The binder covers a surface made mostly of strands and loops on an extracellular protein from Coccomyxa viridis, where hydrophobic side chains lie beside acidic ones.

Target sequence: MIFFVFATLALTSAVDARCHVDIAIGQAWEDPGTNTTHRALHLALRNFDEADVEVPYDVAMENDAWQDISDAWNFNETLFARGMAVGTVVAPWANLEAGGQNIVEVGCIVKTANVTDGDVVPKYVNVDGEDCDGNITYLSL

Starting binder: QDERKDEKGAYTFYNKSEDSPDRSKEFLKRLQEVLDDTSDDETKEAFEKVLDRMLKKYRFKKNK

This is the structural model for those sequences.
Amino acid sequence: MIFFVFATLALTSAVDARCHVDIAIGQAWEDPGTNTTHRALHLALRNFDEADVEVPYDVAMENDAWQDISDAWNFNETLFARGMAVGTVVAPWANLEAGGQNIVEVGCIVKTANVTDGDVVPKYVNVDGEDCDGNITYLSL
Amino acid sequence: QDERKDEKGAYTFYNKSEDSPDRSKEFLKRLQEVLDDTSDDETKEAFEKVLDRMLKKYRFKKNK
């Protein structure tokens, strides 16, 4: 056993980020009728600020390779233009509690011309105008 | 930037905060650009509402 109590003491960094996101990418399937690849994009949101982020709030993300989004979950509605997707979270259980105390999972299907993970992953994730800092982690399913 | 790739289907990379003047302001400018470049009136109006909500919350952002 290499790790004991002190193994959890990680790097402390001076971060100004209050929003944190873990991103997972689902299985790909292709629609030959439109020559597009479809993949699920999963986001696990946390809020490390001192105040809750209360619903309704907007989640924005962008990738120039995205042609469209569809079939969102845990978003009340979604918008898409120019590679930017915006989803609004309204469910009363989906507040992002201060101090990273909970996780809210949202997602959608993204449509691209090819299957590489770089074409699916958003270049940033923004919650209510605040860019999420921290790690963007990719998990292929 | 892409310093690590897991061949078994998990990709992990690490981004640190960069020296940026104001990331929220930069995003709001990008949102305005998307709105300006959008020709469909219904989509444009919906993006305007998002921008309005975000600007209101930005102005109430924490005091130092």
């Amino acid at each position: 056993m290499i790790f004991f109590v002190f193994a959890t003491l990680a790097l402390t960094s001076a971060v100004d980020a209050r929003c944190h996101v873990d991103i997972a990418i689902g299985q790909a399937w292709e629609d030959p009728g439109t020559n597009t690849t479809h993949r699920a994009l999963h986001l696990a949101l946390r809020n490390f600020d001192e105040a809750d982020v209360e619903v309704p709030y907007d989640v924005a993300m962008e990738n120039d390779a995205w042609q469209d989004i569809s079939d969102a979950w845990n978003f009340n509605e979604t918008l898409f233009a120019r590679g930017m997707a915006v989803g609004t979270v309204v469910a009363p259980w989906a507040n992002l509690e201060a101090g990273g105390q909970n996780i809210v999972e949202v997602g959608c299907i993204v449509k691209t011309a090819n299957v590489t993970d770089g074409d699916v992953v958003p270049k940033y994730v923004n919650v209510d105008g605040e860019d999420c800092d921290g790690n963007i982690t990719y998990l292929s399913l | 930037q892409d310093e690590r790739k897991d061949e078994k289907g998990a990709y992990t990379f690490y981004n640190k905060s960069e020296d940026s003047p104001d990331r929220s302001k930069e995003f709001l400018k990008r949102l305005q650009e998307v709105l300006d470049d959008t020709s469909d009136d219904e989509t444009k109006e919906a993006f305007e509402k998002v921008l309005d909500r975000m600007l209101k919350k930005y102005r109430f952002k924490k005091n130092k």

Every structure and outcome here is a model's prediction, untested by experiment. Edited positions belong to the binder, and the residues they touch belong to the target. Each design is built on, and compared with, the running best.

## Design 1

Problem: Q1 and E3, at the binder's N-terminus, make no steady target contact. What follows from Q to N at position 1 and E to L at position 3?

Solution: The calculation favors this design, making it the running best. N1 hydrogen-bonds to the C132 backbone and L3 rests against V121. Either may help anchor the terminus.

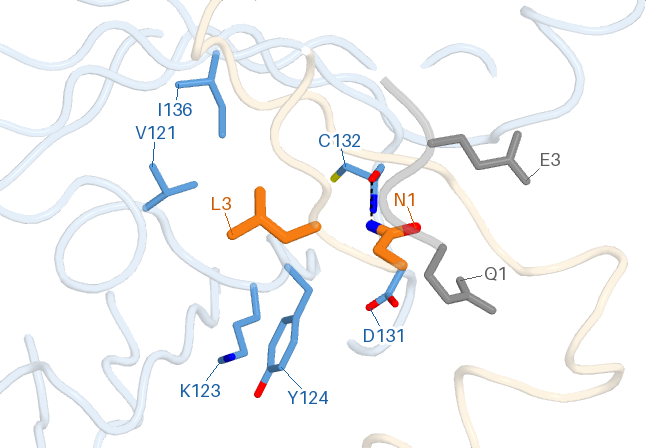
Q to N at position 1 and E to L at position 3, old side chains gray and new orange, with target V121 and C132 in blue. Only one of the repeated predictions is pictured each time, with dashes for its possible hydrogen bonds; only those that persist from model to model count as bonds in the text.

## Design 2

Problem: N1 bonds to C132, and V50 in the second helix touches D58 and V86. What about N to D at position 1 with V to L at position 50?

Solution: The calculation has no real preference, so neither edit is kept. D1 loses the bond while L50 adds L79, possibly offsetting effects.

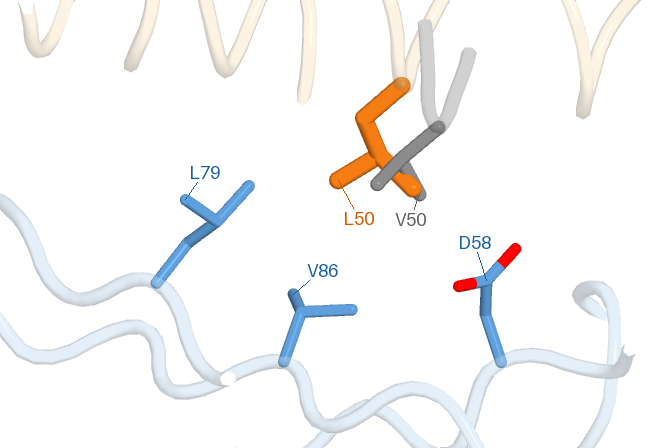
V to L at position 50, with target D58, L79 and V86.

## Design 3

Problem: S24 in the first helix hydrogen-bonds to G129 and E130; R53 in the second pairs with D58 and bonds to T88. How do S to E at position 24 and R to L at position 53 fare?

Solution: They are disfavored. The binder shifts, with E24 against D131 and L53 against D128 and G129. Charge repulsion and the lost salt bridge are both plausible causes.

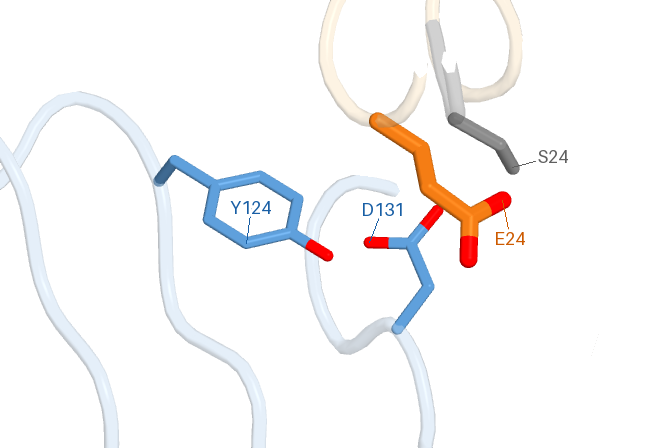
S to E at position 24, with target Y124 and D131.

## Design 4

Problem: On the helices, V34 touches A81, R82 and M84, and F47 touches L79, F80 and A81. What comes of V to T at position 34 and F to R at position 47?

Solution: The calculation strongly disfavors them. T34 keeps the same neighbors and R47 touches L79 and bonds to the F80 backbone, but the binder moves. This hydrophobic patch probably suits polar groups poorly.

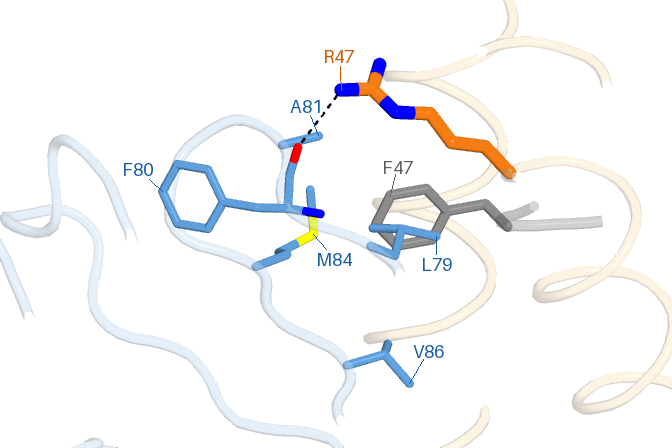
F to R at position 47, with target L79, F80 and A81.

## Design 5

Problem: A10 in the second strand has no steady contact; K57 in the second helix engages D128 and the P56 backbone. What of A to R at position 10 and K to R at position 57?

Solution: This design is disfavored. R10 grazes I136, and R57 adds a salt bridge to D58, while binder R53 loses T88. These contacts do not clearly explain the result.

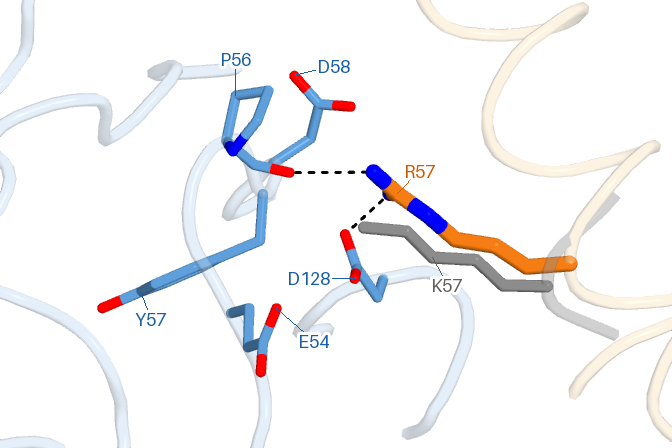
K to R at position 57, with target P56, D58 and D128.

## Design 6

Problem: F13 in the second strand nestles among residues including V21, I23 and I136; V50 touches D58 and V86. What happens with F to Y at position 13 and V to I at position 50?

Solution: Little changes, and the running best stays. Y13 bonds to the P122 backbone and I50 adds L79, but hydrogen bonds elsewhere disappear, perhaps canceling any gain.

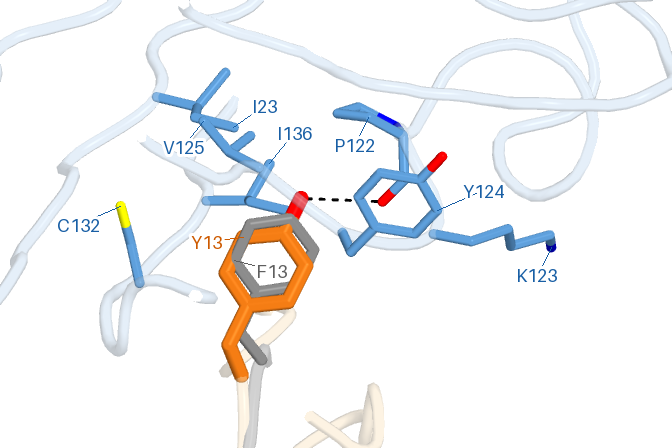
F to Y at position 13, with target I23, P122 and I136.

## Design 7

Problem: Y11 in the second strand lies against D117, I136 and Y138; L31 in the first helix grazes M84. How do Y to K at position 11 and L to K at position 31 compare?

Solution: The calculation disfavors the pair. The binder shifts, K11 makes only a backbone bond with I136, and K31 has no steady partner. Losing the ring's packing may loosen the strand.

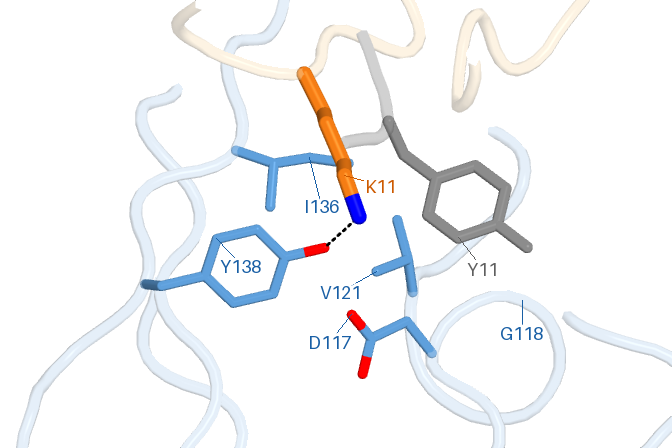
Y to K at position 11, with target D117, I136 and Y138.

## Design 8

Problem: F13 reaches V21, I23 and I136, among others, and S24 bonds to G129 and E130. Where do F to I at position 13 and S to Y at position 24 lead?

Solution: They are neither favored nor disfavored, and are dropped. I13 retains only I136 and a backbone bond with G134; Y24 meets Y124, N126 and G129. New contacts may compensate for lost ones.

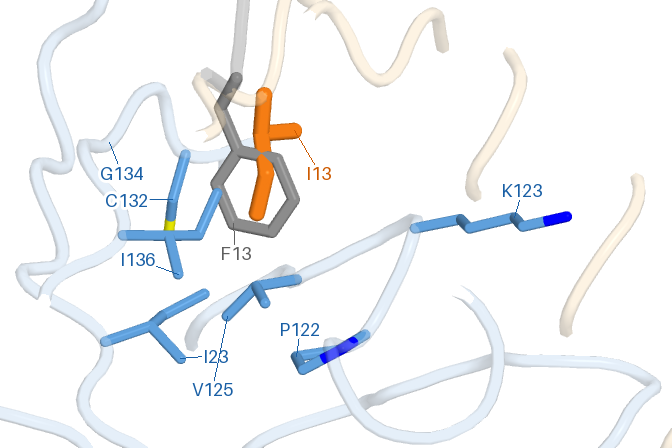
F to I at position 13, with target I23, G134 and I136.

## Design 9

Problem: F47 covers L79, F80 and A81, and R53 pairs with D58. What follows from F to V at position 47 and R to E at position 53?

Solution: The design is heavily disfavored. V47 reaches only L79, E53 sits near acidic D58, and the binder moves. Lost packing and repulsion may both contribute.

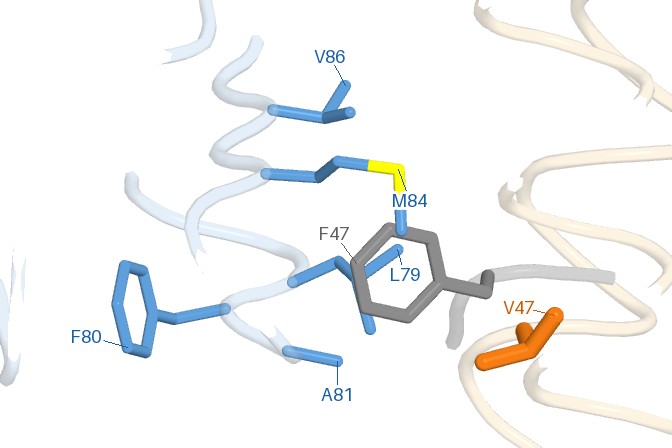
F to V at position 47, with target L79, F80 and A81.

## Design 10

Problem: Y11 touches D117, I136 and Y138; R30 in the first helix forms a salt bridge with E62. What about Y to K at position 11 with R to K at position 30?

Solution: The calculation disfavors this combination. In a shifted pose, K11 has just a backbone bond with I136, and K30 merely brushes E62, M84 and Y124. Lysine may be a poor substitute at either site.

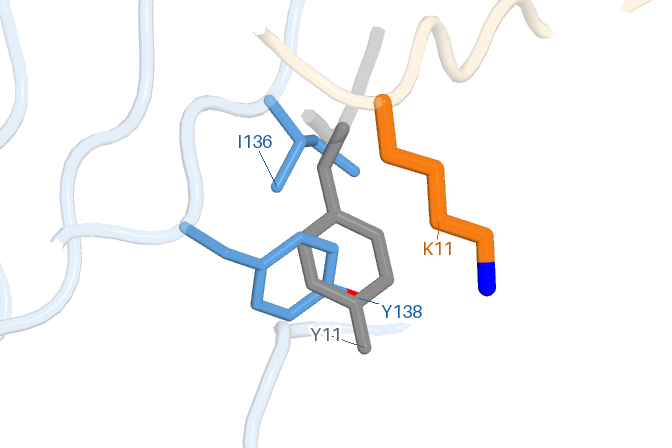
Y to K at position 11, with target I136 and Y138.

## Design 11

Problem: V34 touches A81, R82 and M84; A46 in the second helix touches L79. How do V to E at position 34 and A to Y at position 46 fare?

Solution: They are disfavored, although E34 pairs with R82 and Y46 bonds to E77 and T88. Placing charge or bulk beside the hydrophobic patch may cost more than these bonds return.

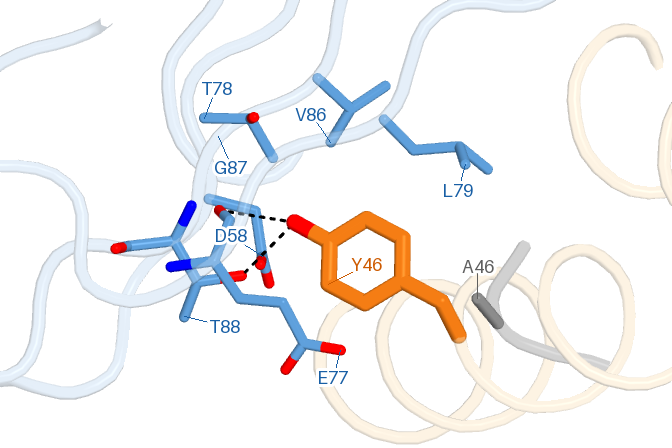
A to Y at position 46, with target E77, L79 and T88.

## Design 12

Problem: D2 in the first strand has no steady contact, and S24 bonds to G129 and E130. What comes of D to E at position 2 and S to T at position 24?

Solution: The calculation favors the pair, and both enter the running best. E2 has no steady partner. T24 loses E130 but keeps the G129 backbone bond and presses against that glycine, so its extra methyl may improve the fit, though neither edit is tested alone.

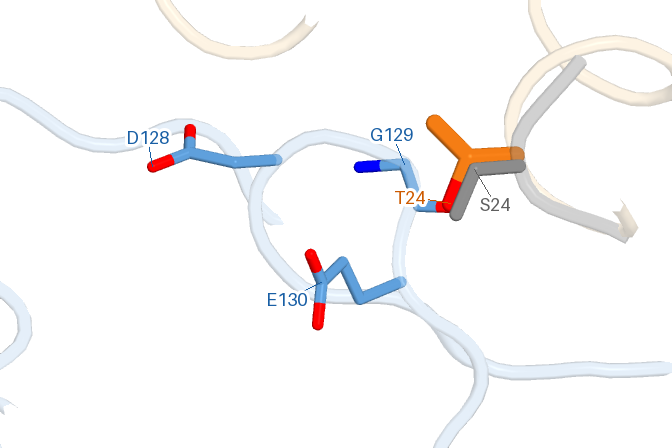
S to T at position 24, with target D128, G129 and E130.

## Design 13

Problem: E7, in a loop, has no steady contact, and L31 grazes M84. What happens with E to A at position 7 and L to M at position 31?

Solution: The calculation is about even, so the running best stands. M31 settles against M84 while binder R30 loses a bond to the R82 backbone, possibly a balanced trade.

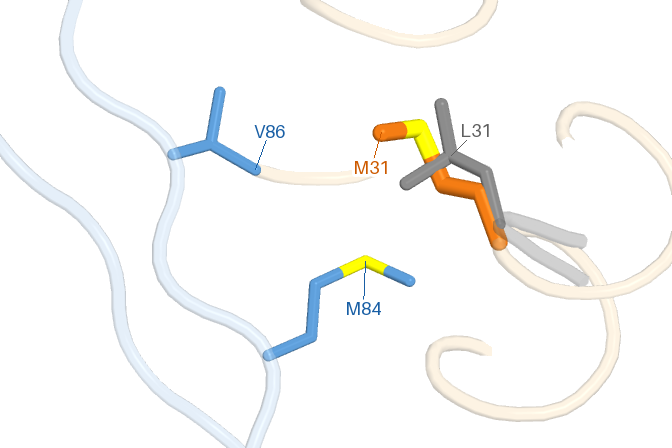
L to M at position 31, with target M84 and V86.

## Design 14

Problem: F13 fills a site that includes V21, I23, V125 and I136; K57 engages P56 and D128. What of F to Q at position 13 and K to H at position 57?

Solution: This design is strongly disfavored. The binder shifts, Q13 bonds only to G134, and H57 holds D128 without a salt bridge. Lost hydrophobic packing, lost charge, or both are likely responsible.

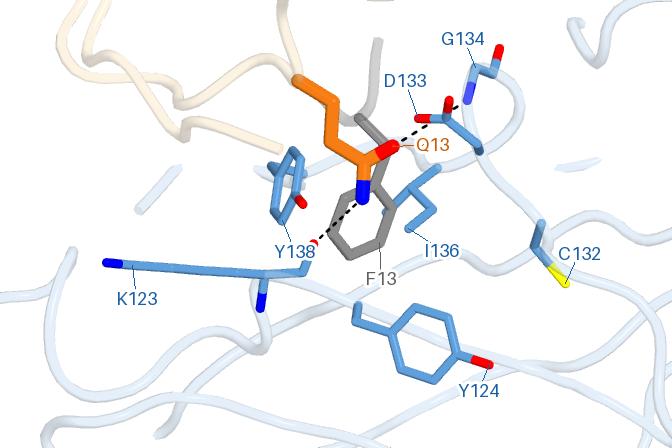
F to Q at position 13, with target Y124, G134 and I136.

## Design 15

Problem: N1 touches Y124 and bonds to C132, while T24 bonds to G129. Where do N to Y at position 1 and T to Y at position 24 lead?

Solution: The calculation disfavors them by a wide margin. Y1 touches Y124 and Y24 touches N126 and G129, but the hydrogen bonds vanish and the binder moves. Since design 8 tolerates Y24, its bulk alone seems an insufficient explanation.

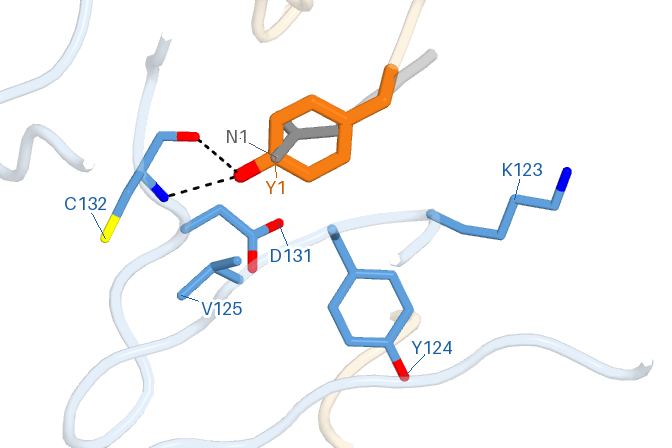
N to Y at position 1, with target Y124 and C132.

## Design 16

Problem: T12 in the second strand touches N135; M54 in the second helix spans D58 and D128. How do T to P at position 12 and M to L at position 54 compare?

Solution: They are disfavored. P12 loses contact, L54 keeps only D128, and the binder shifts. Proline may distort the strand, as binder Y11 loses its backbone bond with I136.

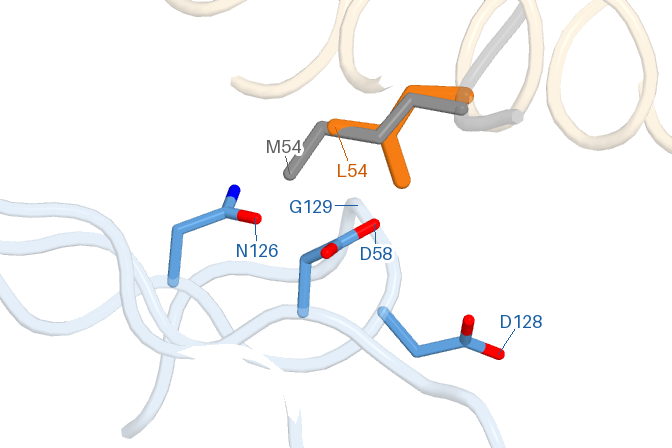
M to L at position 54, with target D58 and D128.

## What the target wants

The overall best is design 12, strongly favored over the start, carrying N1, E2, L3 and T24.

Final binder: NELRKDEKGAYTFYNKSEDSPDRTKEFLKRLQEVLDDTSDDETKEAFEKVLDRMLKKYRFKKNK

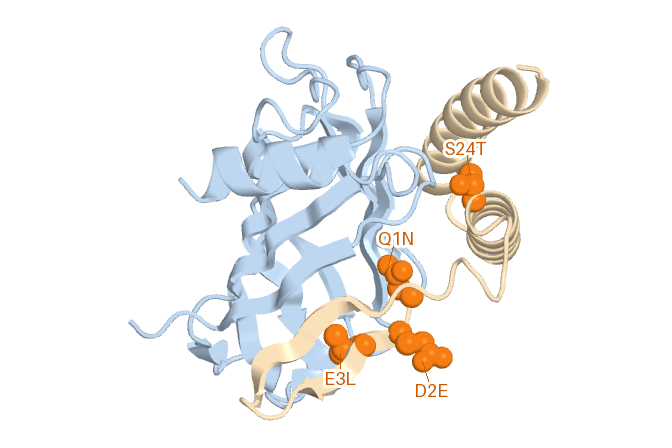
The final complex, target pale blue and binder pale orange, with side chains that differ from the start as orange spheres.

Because the edits come in pairs, preferences at single positions are inferences. The predictions favor a binder strand bonded to the backbone of target G134 and I136, with an aromatic ring at position 11 and a hydrophobic or aromatic residue at 13. They also favor N1 and L3 beside target C132 and V121, and threonine at 24 against target G129.

On the helices, they favor nonpolar V34 and F47 over the target patch from L79 to M84, and basic R30, R53 and K57 facing target E62, D58 and D128. Binder F27 also packs broadly, though no edit tests it. The changes to avoid, by these predictions, are polar replacements at hydrophobic contacts, acidic residues beside target D58 or D131, and proline in the pairing strand.